Researcher: The nanobody covers a helix and neighbouring loop on a phosphate ABC transporter substrate-binding protein from a Gammaproteobacteria bacterium.

The target is: MFTASAKLLVAALLTAGCALARAADLYVICNAHVSLSPADVRDLFLGEKQFAGAVKLVPVDNGAAQTMFLGKVLQMNLAKYSTTWTKKSFRDGLNPPLVADSDAEALAMVKRTPGACSYVTTLAGVDVVVVSKQ

The starting binder is: QVQLVESGGGMVQPGGSLRLSCAASGFPHGPKDLSWVRRAPGKGPEWVSTINDDDDETDYADSVKGRFTISRDNAKNTLYLQMNSLKPEDTALYYCAKIHFRKSDGRTYWGQGTQVTVSS

In silico complex, binder last:
């Protein structure tokens, strides 16, 4: 059982590795001083969590990856997300997240803004905390 | 450019009905989700209702649930608010609004508002 499965997996990995580029992943990232669990990400982006300890959180949406984030992490579409923030804005006075235009802009905002969290599909050599990978 | 224009307001007696309209223009793929917001005399803005674009899912403030119905006609790019069983506390300036998530040209679009007055 063990030896047959190992042989098949090794052969498949070798041929697939040569033929395939890695598909885009989704990384949830935060500023260096943020301590946030993967379970808290939903509450952050839905306006239910505004602090991690003493740190005020700053959610930042990324327009380039938003549809993927909403589907994979929040299990909702843009319309439901918009409804949630419309209610938070008008009823509770909370502002919706600012929207970065790209992975590069989202990453830059997270690096320079205390408490900021966002998400990207490409993550290269940066000083941010990776909260989750989807 | 994006425009939202409300109409259909007026004076009505308690228990009456009105239908508000919001003509939306300048949205290349239609105005995805739209909301009704009202401002009563001496009060801040109050969210009333939202309809999303993808599945016509609706949501309402507790104060209007069961009496108000939000709908839209995508062929006309028009949002509606059917208001039944109107009460004096529904007296307000009613706005059509959209929160913009993907553009730098503003976070919220508003119309000019249409006045609803419920009085005997």
């Amino acid at each position: 059982m063990f030896t047959a499965s190992a042989k098949l997996l090794v052969a498949a990995l070798l041929t697939a590795g040569c033929a395939l580029a890695r598909a885009a992943d989704l990384y949830v990232i935060c500023n260096a001083h943020v301590s946030l669990s993967p379970a808290d990400v939903r509450d952050l982006f839905l306006g239910e969590k505004q602090f991690a300890g003493a740190v005020k959180l700053v959610p930042v949406d990324n327009g380039a990856a938003q549809t993927m984030f909403l589907g994979k992490v929040l299990q909702m579409n843009l319309a439901k997300y918009s409804t949630t923030w419309t209610k938070k804005s008008f009823r509770d006075g909370l502002n919706p997240p600012l929207v970065a235009d790209s992975d590069a802009e989202a990453l830059a905002m997270v690096k320079r803004t205390p408490g900021a969290c966002s998400y990207v599909t490409t993550l290269a050599g940066v000083d941010v905390v990776v909260v989750s990978k989807q | 450019q994006v425009q939202l224009v409300e109409s259909g307001g007026g004076m009505v007696q308690p228990g009456g009905s009105l239908r508000l309209s919001c003509a939306a223009s300048g949205f290349p793929h239609g105005p995805k989700d739209l909301s009704w917001v009202r401002r009563a005399p001496g009060k801040g803005p109050e969210w009333v209702s939202t309809i999303n674009d993808d599945d016509d899912e609706t949501d309402y403030a507790d104060s209007v649930k069961g009496r108000f119905t939000i709908s839209r006609d995508n062929a006309k790019n028009t949002l509606y608010l059917q208001m039944n069983s109107l009460k004096p506390e529904d007296t307000a300036l009613y706005y059509c609004a959209k929160i913009h998530f993907r553009k730098s040209d503003g976070r919220t679009y508003w119309g000019q508002g249409t006045q609803v007055t419920v009085s005997s």

Modeller: All structures and outcomes here are computed predictions, so real binding may differ. Numbering is sequential along each chain, not an antibody scheme. Each variant is compared with the parent, the best design so far.

Initially, the binder's framework residues Val37 and Trp110 rest against target Phe90, and its Trp47 against target Thr86 and Lys87.

Researcher: Does D33P in CDR1, with N52S and D53S in CDR2, favour binding?

Modeller: The combination disfavours predicted binding. In the parent, Asp33 grazes target Ser82, Asn52 rests on target Ala79, and Asp53 has no steady partner. The variant cannot be placed reliably, leaving the cause unresolved.

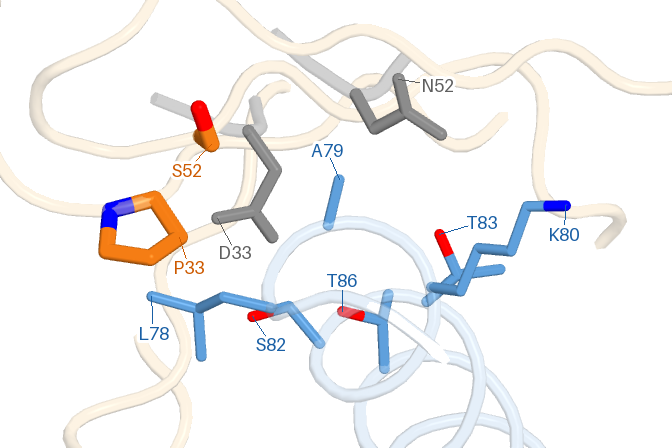
D33P and N52S near target Ala79 and Ser82, with old side chains gray, new ones orange and target residues blue. Throughout, dashed lines are the polar contacts of just the one model drawn; some don't hold up in repeat predictions, and the text doesn't count them.

Researcher: Does combining D33P, S35Y and A97Y gain or lose affinity?

Modeller: It loses predicted affinity. Binder Ser35 and Ala97 lightly touch target Thr86 and Phe90, respectively. Tyrosines might crowd that space, but the new arrangement is uncertain and the proline could also matter.

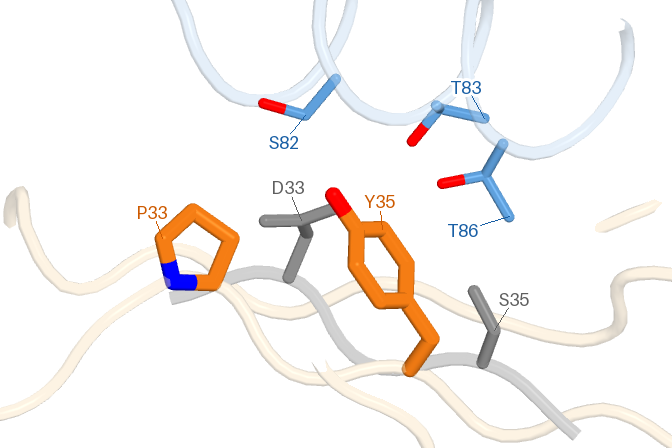
S35Y and D33P near target Ser82, Thr83 and Thr86.

Researcher: Does D59Q in CDR2, with F101V and R107L in CDR3, tighten or loosen the complex?

Modeller: The modelled complex loosens. Binder Phe101 lies against target Trp85 and Pro96, binder Asp59 brushes target Thr83, and binder Arg107 has no lasting contact. Valine may cover less surface, though no dependable structure confirms this.

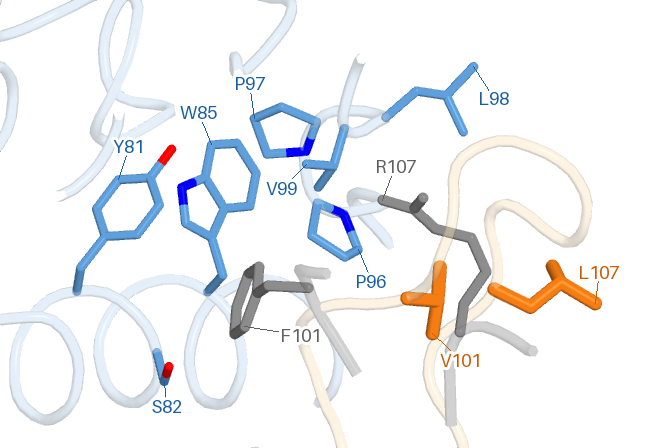
F101V and R107L with target Trp85, Pro96 and Leu98.

Researcher: Does a variant with D33F, N52H, D54E and I99T outperform the parent?

Modeller: No, it is predicted to underperform. The parent's Ile99 contacts target Thr86 and Pro96, and threonine offers less nonpolar surface. With four mutations and no clear placement, that is only one possible cause.

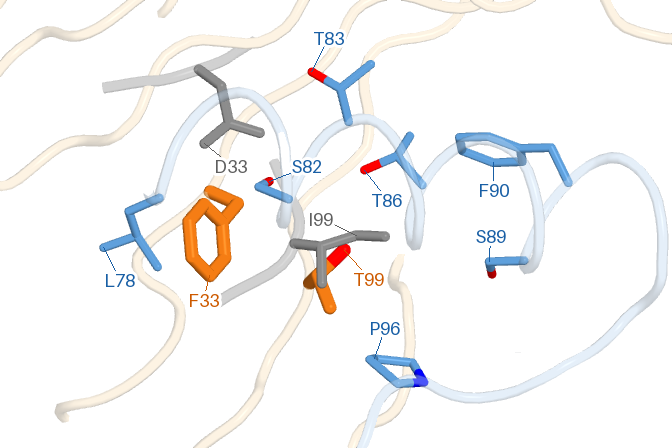
I99T and D33F near target Ser82, Thr86 and Pro96.

Researcher: Does F101R alone favour or disfavour binding?

Modeller: Neither; predicted binding is about the same, so the starting design remains the parent. Arginine gives up target Trp85, keeps Pro96, and adds Val99 and a salt bridge to Asp61. The charge pairing may offset the lost aromatic packing.

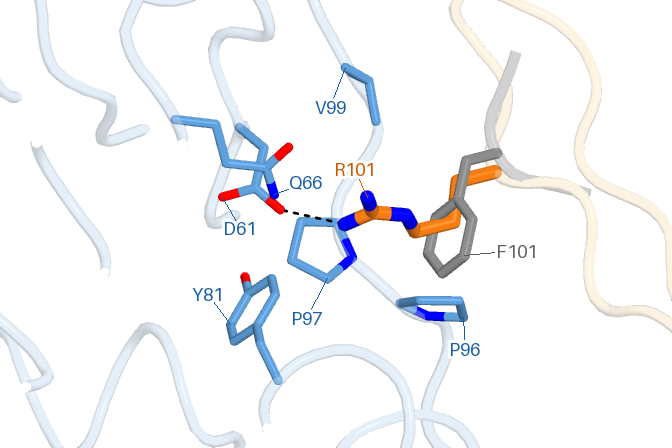
F101R near target Asp61, Pro96 and Val99, with the old binder laid onto the new pose.

Researcher: What happens to affinity with D33S, F101Y, R102K and R107L?

Modeller: It is expected to fall. Tyrosine adds a hydroxyl to the ring beside target Trp85 and Pro96, while lysine replaces an arginine that skims target Val99 and Asp101. The new contacts are too uncertain to explain the loss.

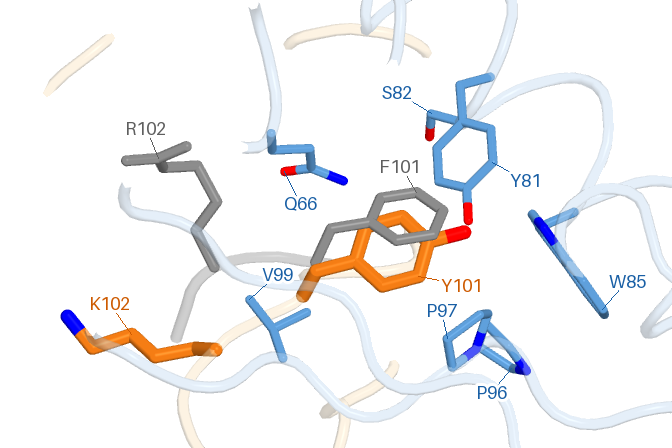
F101Y and R102K near target Trp85, Pro96 and Val99.

Researcher: Do F101R, R102G and K103S together tighten the complex?

Modeller: They tighten it in the model, and this variant becomes the parent. Binder Arg101 pairs with target Asp61 and hydrogen-bonds to the backbone of target Pro97. Binder positions 102 and 103, previously making little or no contact, both form backbone-to-backbone hydrogen bonds with target Val99. Since F101R alone is neutral, one or both neighbouring mutations probably help the loop settle.

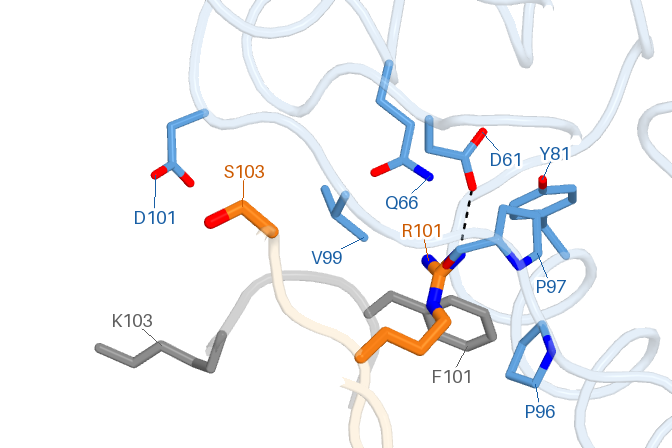
F101R and K103S near target Asp61, Pro97 and Val99.

Researcher: Does S35M, in CDR1, outperform this parent?

Modeller: No, its predicted binding is far worse, with no reliable placement. Serine just reaches target Thr86, so the longer methionine may not fit against the helix.

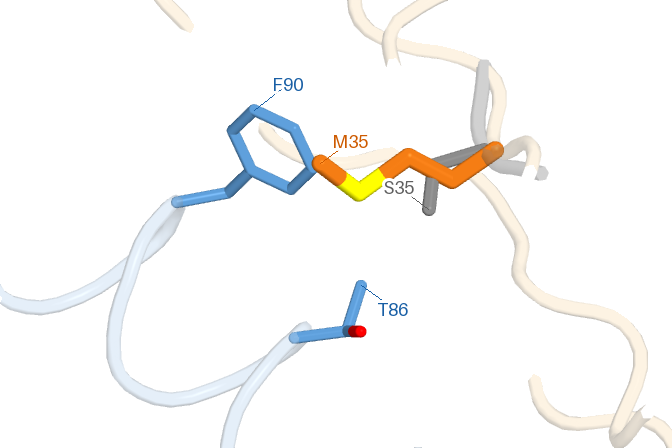
S35M near target Thr86 and Phe90, laid onto the parent's pose.

Researcher: Is R101A favourable for binding?

Modeller: It is strongly unfavourable in the prediction. The variant's position is uncertain, but alanine cannot reproduce arginine's salt bridge to target Asp61 and probably sacrifices packing against target Pro96 and Val99.

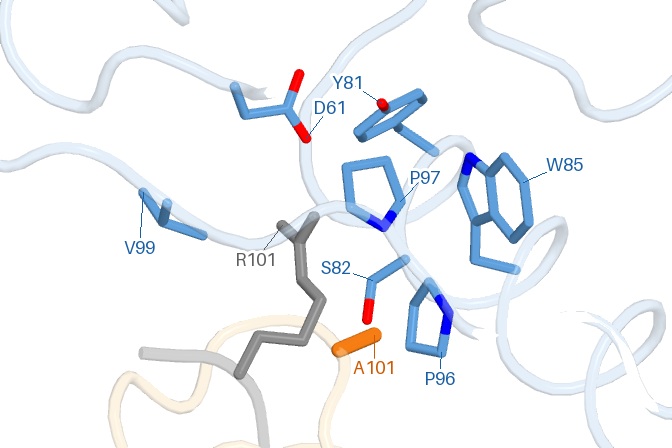
R101A near target Asp61, Pro96 and Val99, laid onto the parent's pose.

Researcher: Does D59G gain or lose affinity?

Modeller: It loses predicted affinity and has no well-defined binding mode. In this parent, Asp59 lightly touches target Lys87, so glycine may remove a useful charge attraction.

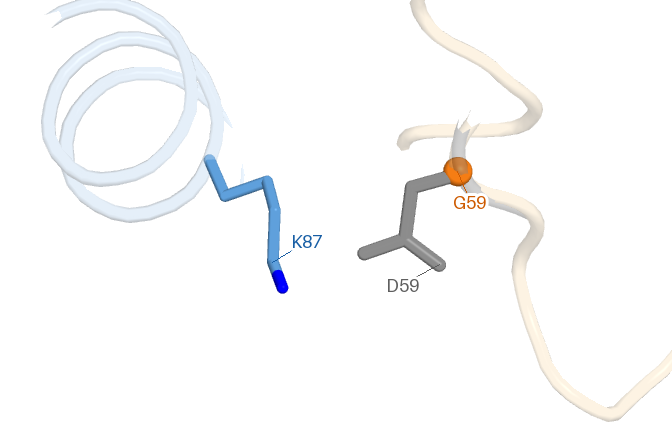
D59G near target Lys87, laid onto the parent's pose.

Researcher: Does D59F tighten or loosen the complex?

Modeller: It greatly loosens the modelled complex. No trustworthy contacts emerge, but a bulky, uncharged ring seems a poor substitute for a carboxylate near target Lys87.

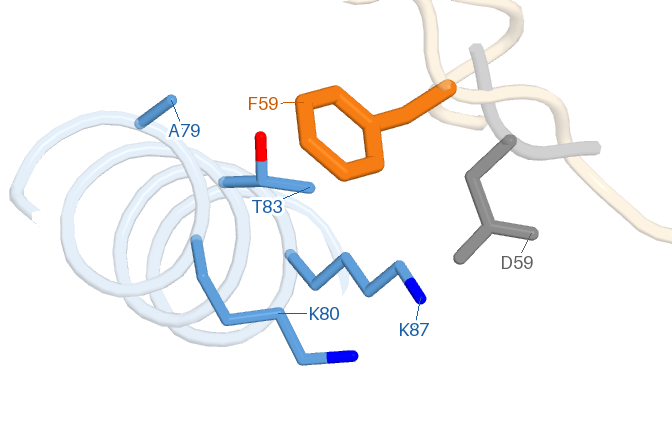
D59F near target Thr83 and Lys87.

Researcher: Does D59Q outperform the parent?

Modeller: No, it is predicted to fall far behind, again without a clear placement. Glutamine is polar but neutral. All three replacements remove the negative charge, suggesting that it matters beside target Lys87.

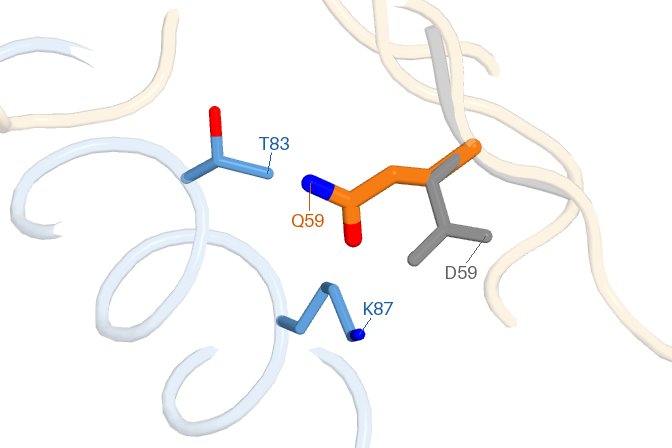
D59Q near target Thr83 and Lys87, laid onto the parent's pose.

Researcher: Does G106N, in CDR3, favour binding?

Modeller: It strongly favours predicted binding and is carried forward. Glycine only brushes target Leu98, whereas asparagine hydrogen-bonds to the backbone of target Pro96. Binder Ser103 loses its bond to target Val99, but the new anchor apparently outweighs that.

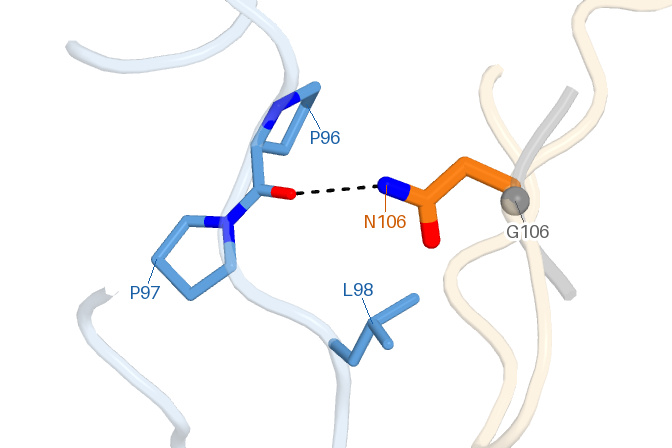
G106N near target Pro96, Pro97 and Leu98.

Researcher: Do I99L, G102P, S104T and N106D raise or lower affinity?

Modeller: They sharply lower predicted affinity, leaving the interface undefined. The parent's Ile99 now contacts target Thr86 and Phe90, and its Ser104 grazes target Leu98. Proline could disrupt the backbone pairing with target Val99, and aspartate's side chain cannot donate a hydrogen bond to target Pro96. No single cause is isolated.

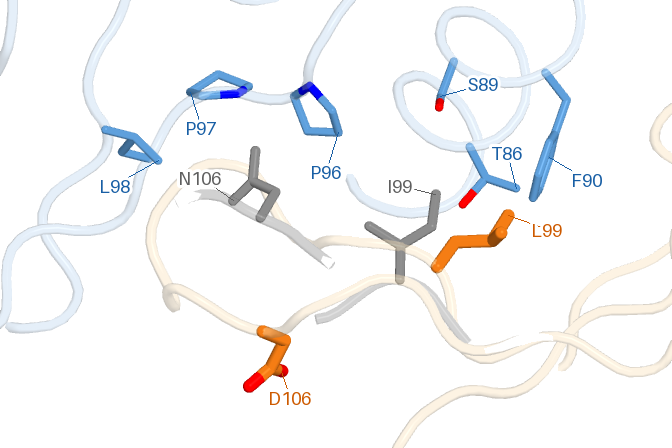
I99L and N106D near target Thr86, Phe90 and Pro96, laid onto the parent's pose.

Researcher: Is the complex tighter or looser with R101P?

Modeller: Much looser in the model, with no dependable geometry. Like alanine, proline cannot supply arginine's salt bridge to target Asp61, and it may also distort the binder's loop.

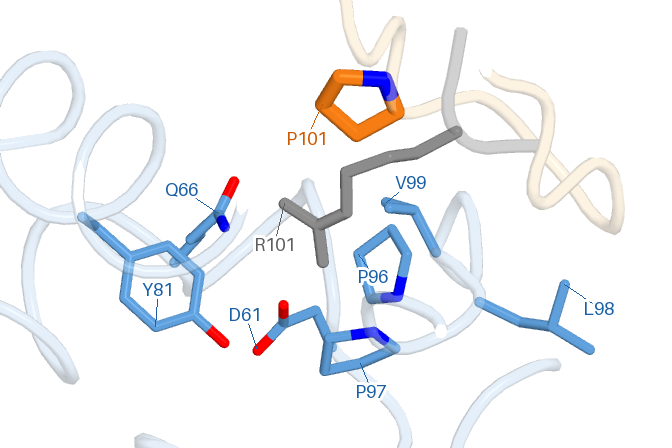
R101P near target Asp61, Pro97 and Val99.

Researcher: Does E57V, in CDR2, outperform the parent?

Modeller: Yes, it is predicted to bind better and becomes the parent. Glutamate hydrogen-bonds to target Asn77 and touches Ala79; valine drops that bond and sits against target Ala79 and Thr83. Binder Ser35 and Ala97 also gain packing against target Phe90, and binder Thr50 against target Thr83, suggesting a closer fit along the helix.

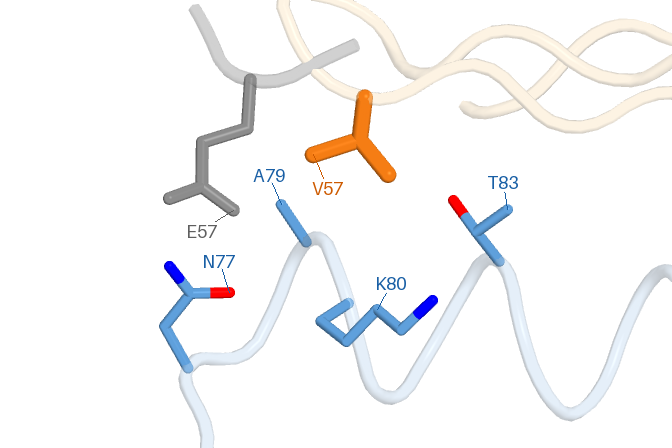
E57V near target Asn77, Ala79 and Thr83.

Researcher: Do N52S, D56T, S104R and D105E favour binding?

Modeller: Together they favour predicted binding and are kept. Binder Ser52 nestles against target Ala79, which asparagine only grazes in the parent, and binder Thr56 gains a light touch there. Binder positions 104 and 105 still just skim target Leu98. The contacts point towards CDR2, but no mutation can be credited alone.

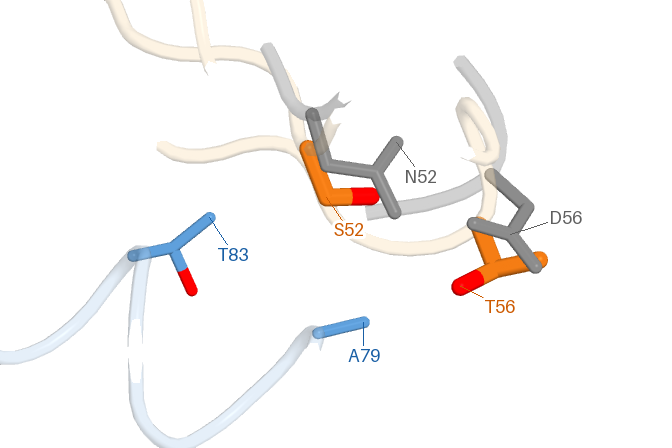
N52S and D56T near target Ala79 and Thr83.

Researcher: Which design is best overall?

Modeller: This last variant, whose interface is confidently modelled and whose predicted binding is far better than the starting design's. It carries N52S, D56T, E57V, F101R, R102G, K103S, S104R, D105E and G106N.

Its sequence is: QVQLVESGGGMVQPGGSLRLSCAASGFPHGPKDLSWVRRAPGKGPEWVSTISDDDTVTDYADSVKGRFTISRDNAKNTLYLQMNSLKPEDTALYYCAKIHRGSRENRTYWGQGTQVTVSS

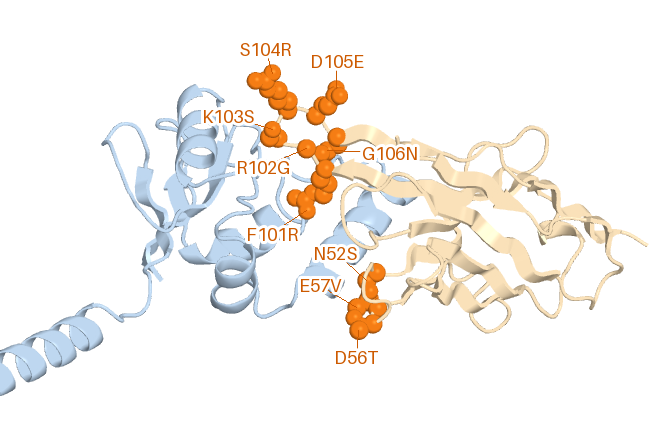
The final complex, with the target pale blue, the binder pale orange and side chains that differ from the start as orange spheres.

Researcher: What does this target want from a binder?

Modeller: Along the helix, the predictions favour close packing. Binder Val37, Trp47, Ile99 and Trp110 give target Phe90 a hydrophobic surround, joined by the smaller Ser35, Ala97 and Thr108. Compact binder residues Ser52 and Val57 cover target Ala79. In the final model, binder Asp33 hydrogen-bonds to target Ser82 and Thr83, and binder Asp59 forms a salt bridge with target Lys87.

Along the loop, they favour binder Arg101 reaching target Asp61, with hydrogen bonds from binder Arg101, Gly102 and Asn106 to the target backbone at Pro97, Val99 and Pro96, respectively. They argue against adding bulk at binder position 35, removing the negative charge at 59, or replacing Arg101 with alanine or proline.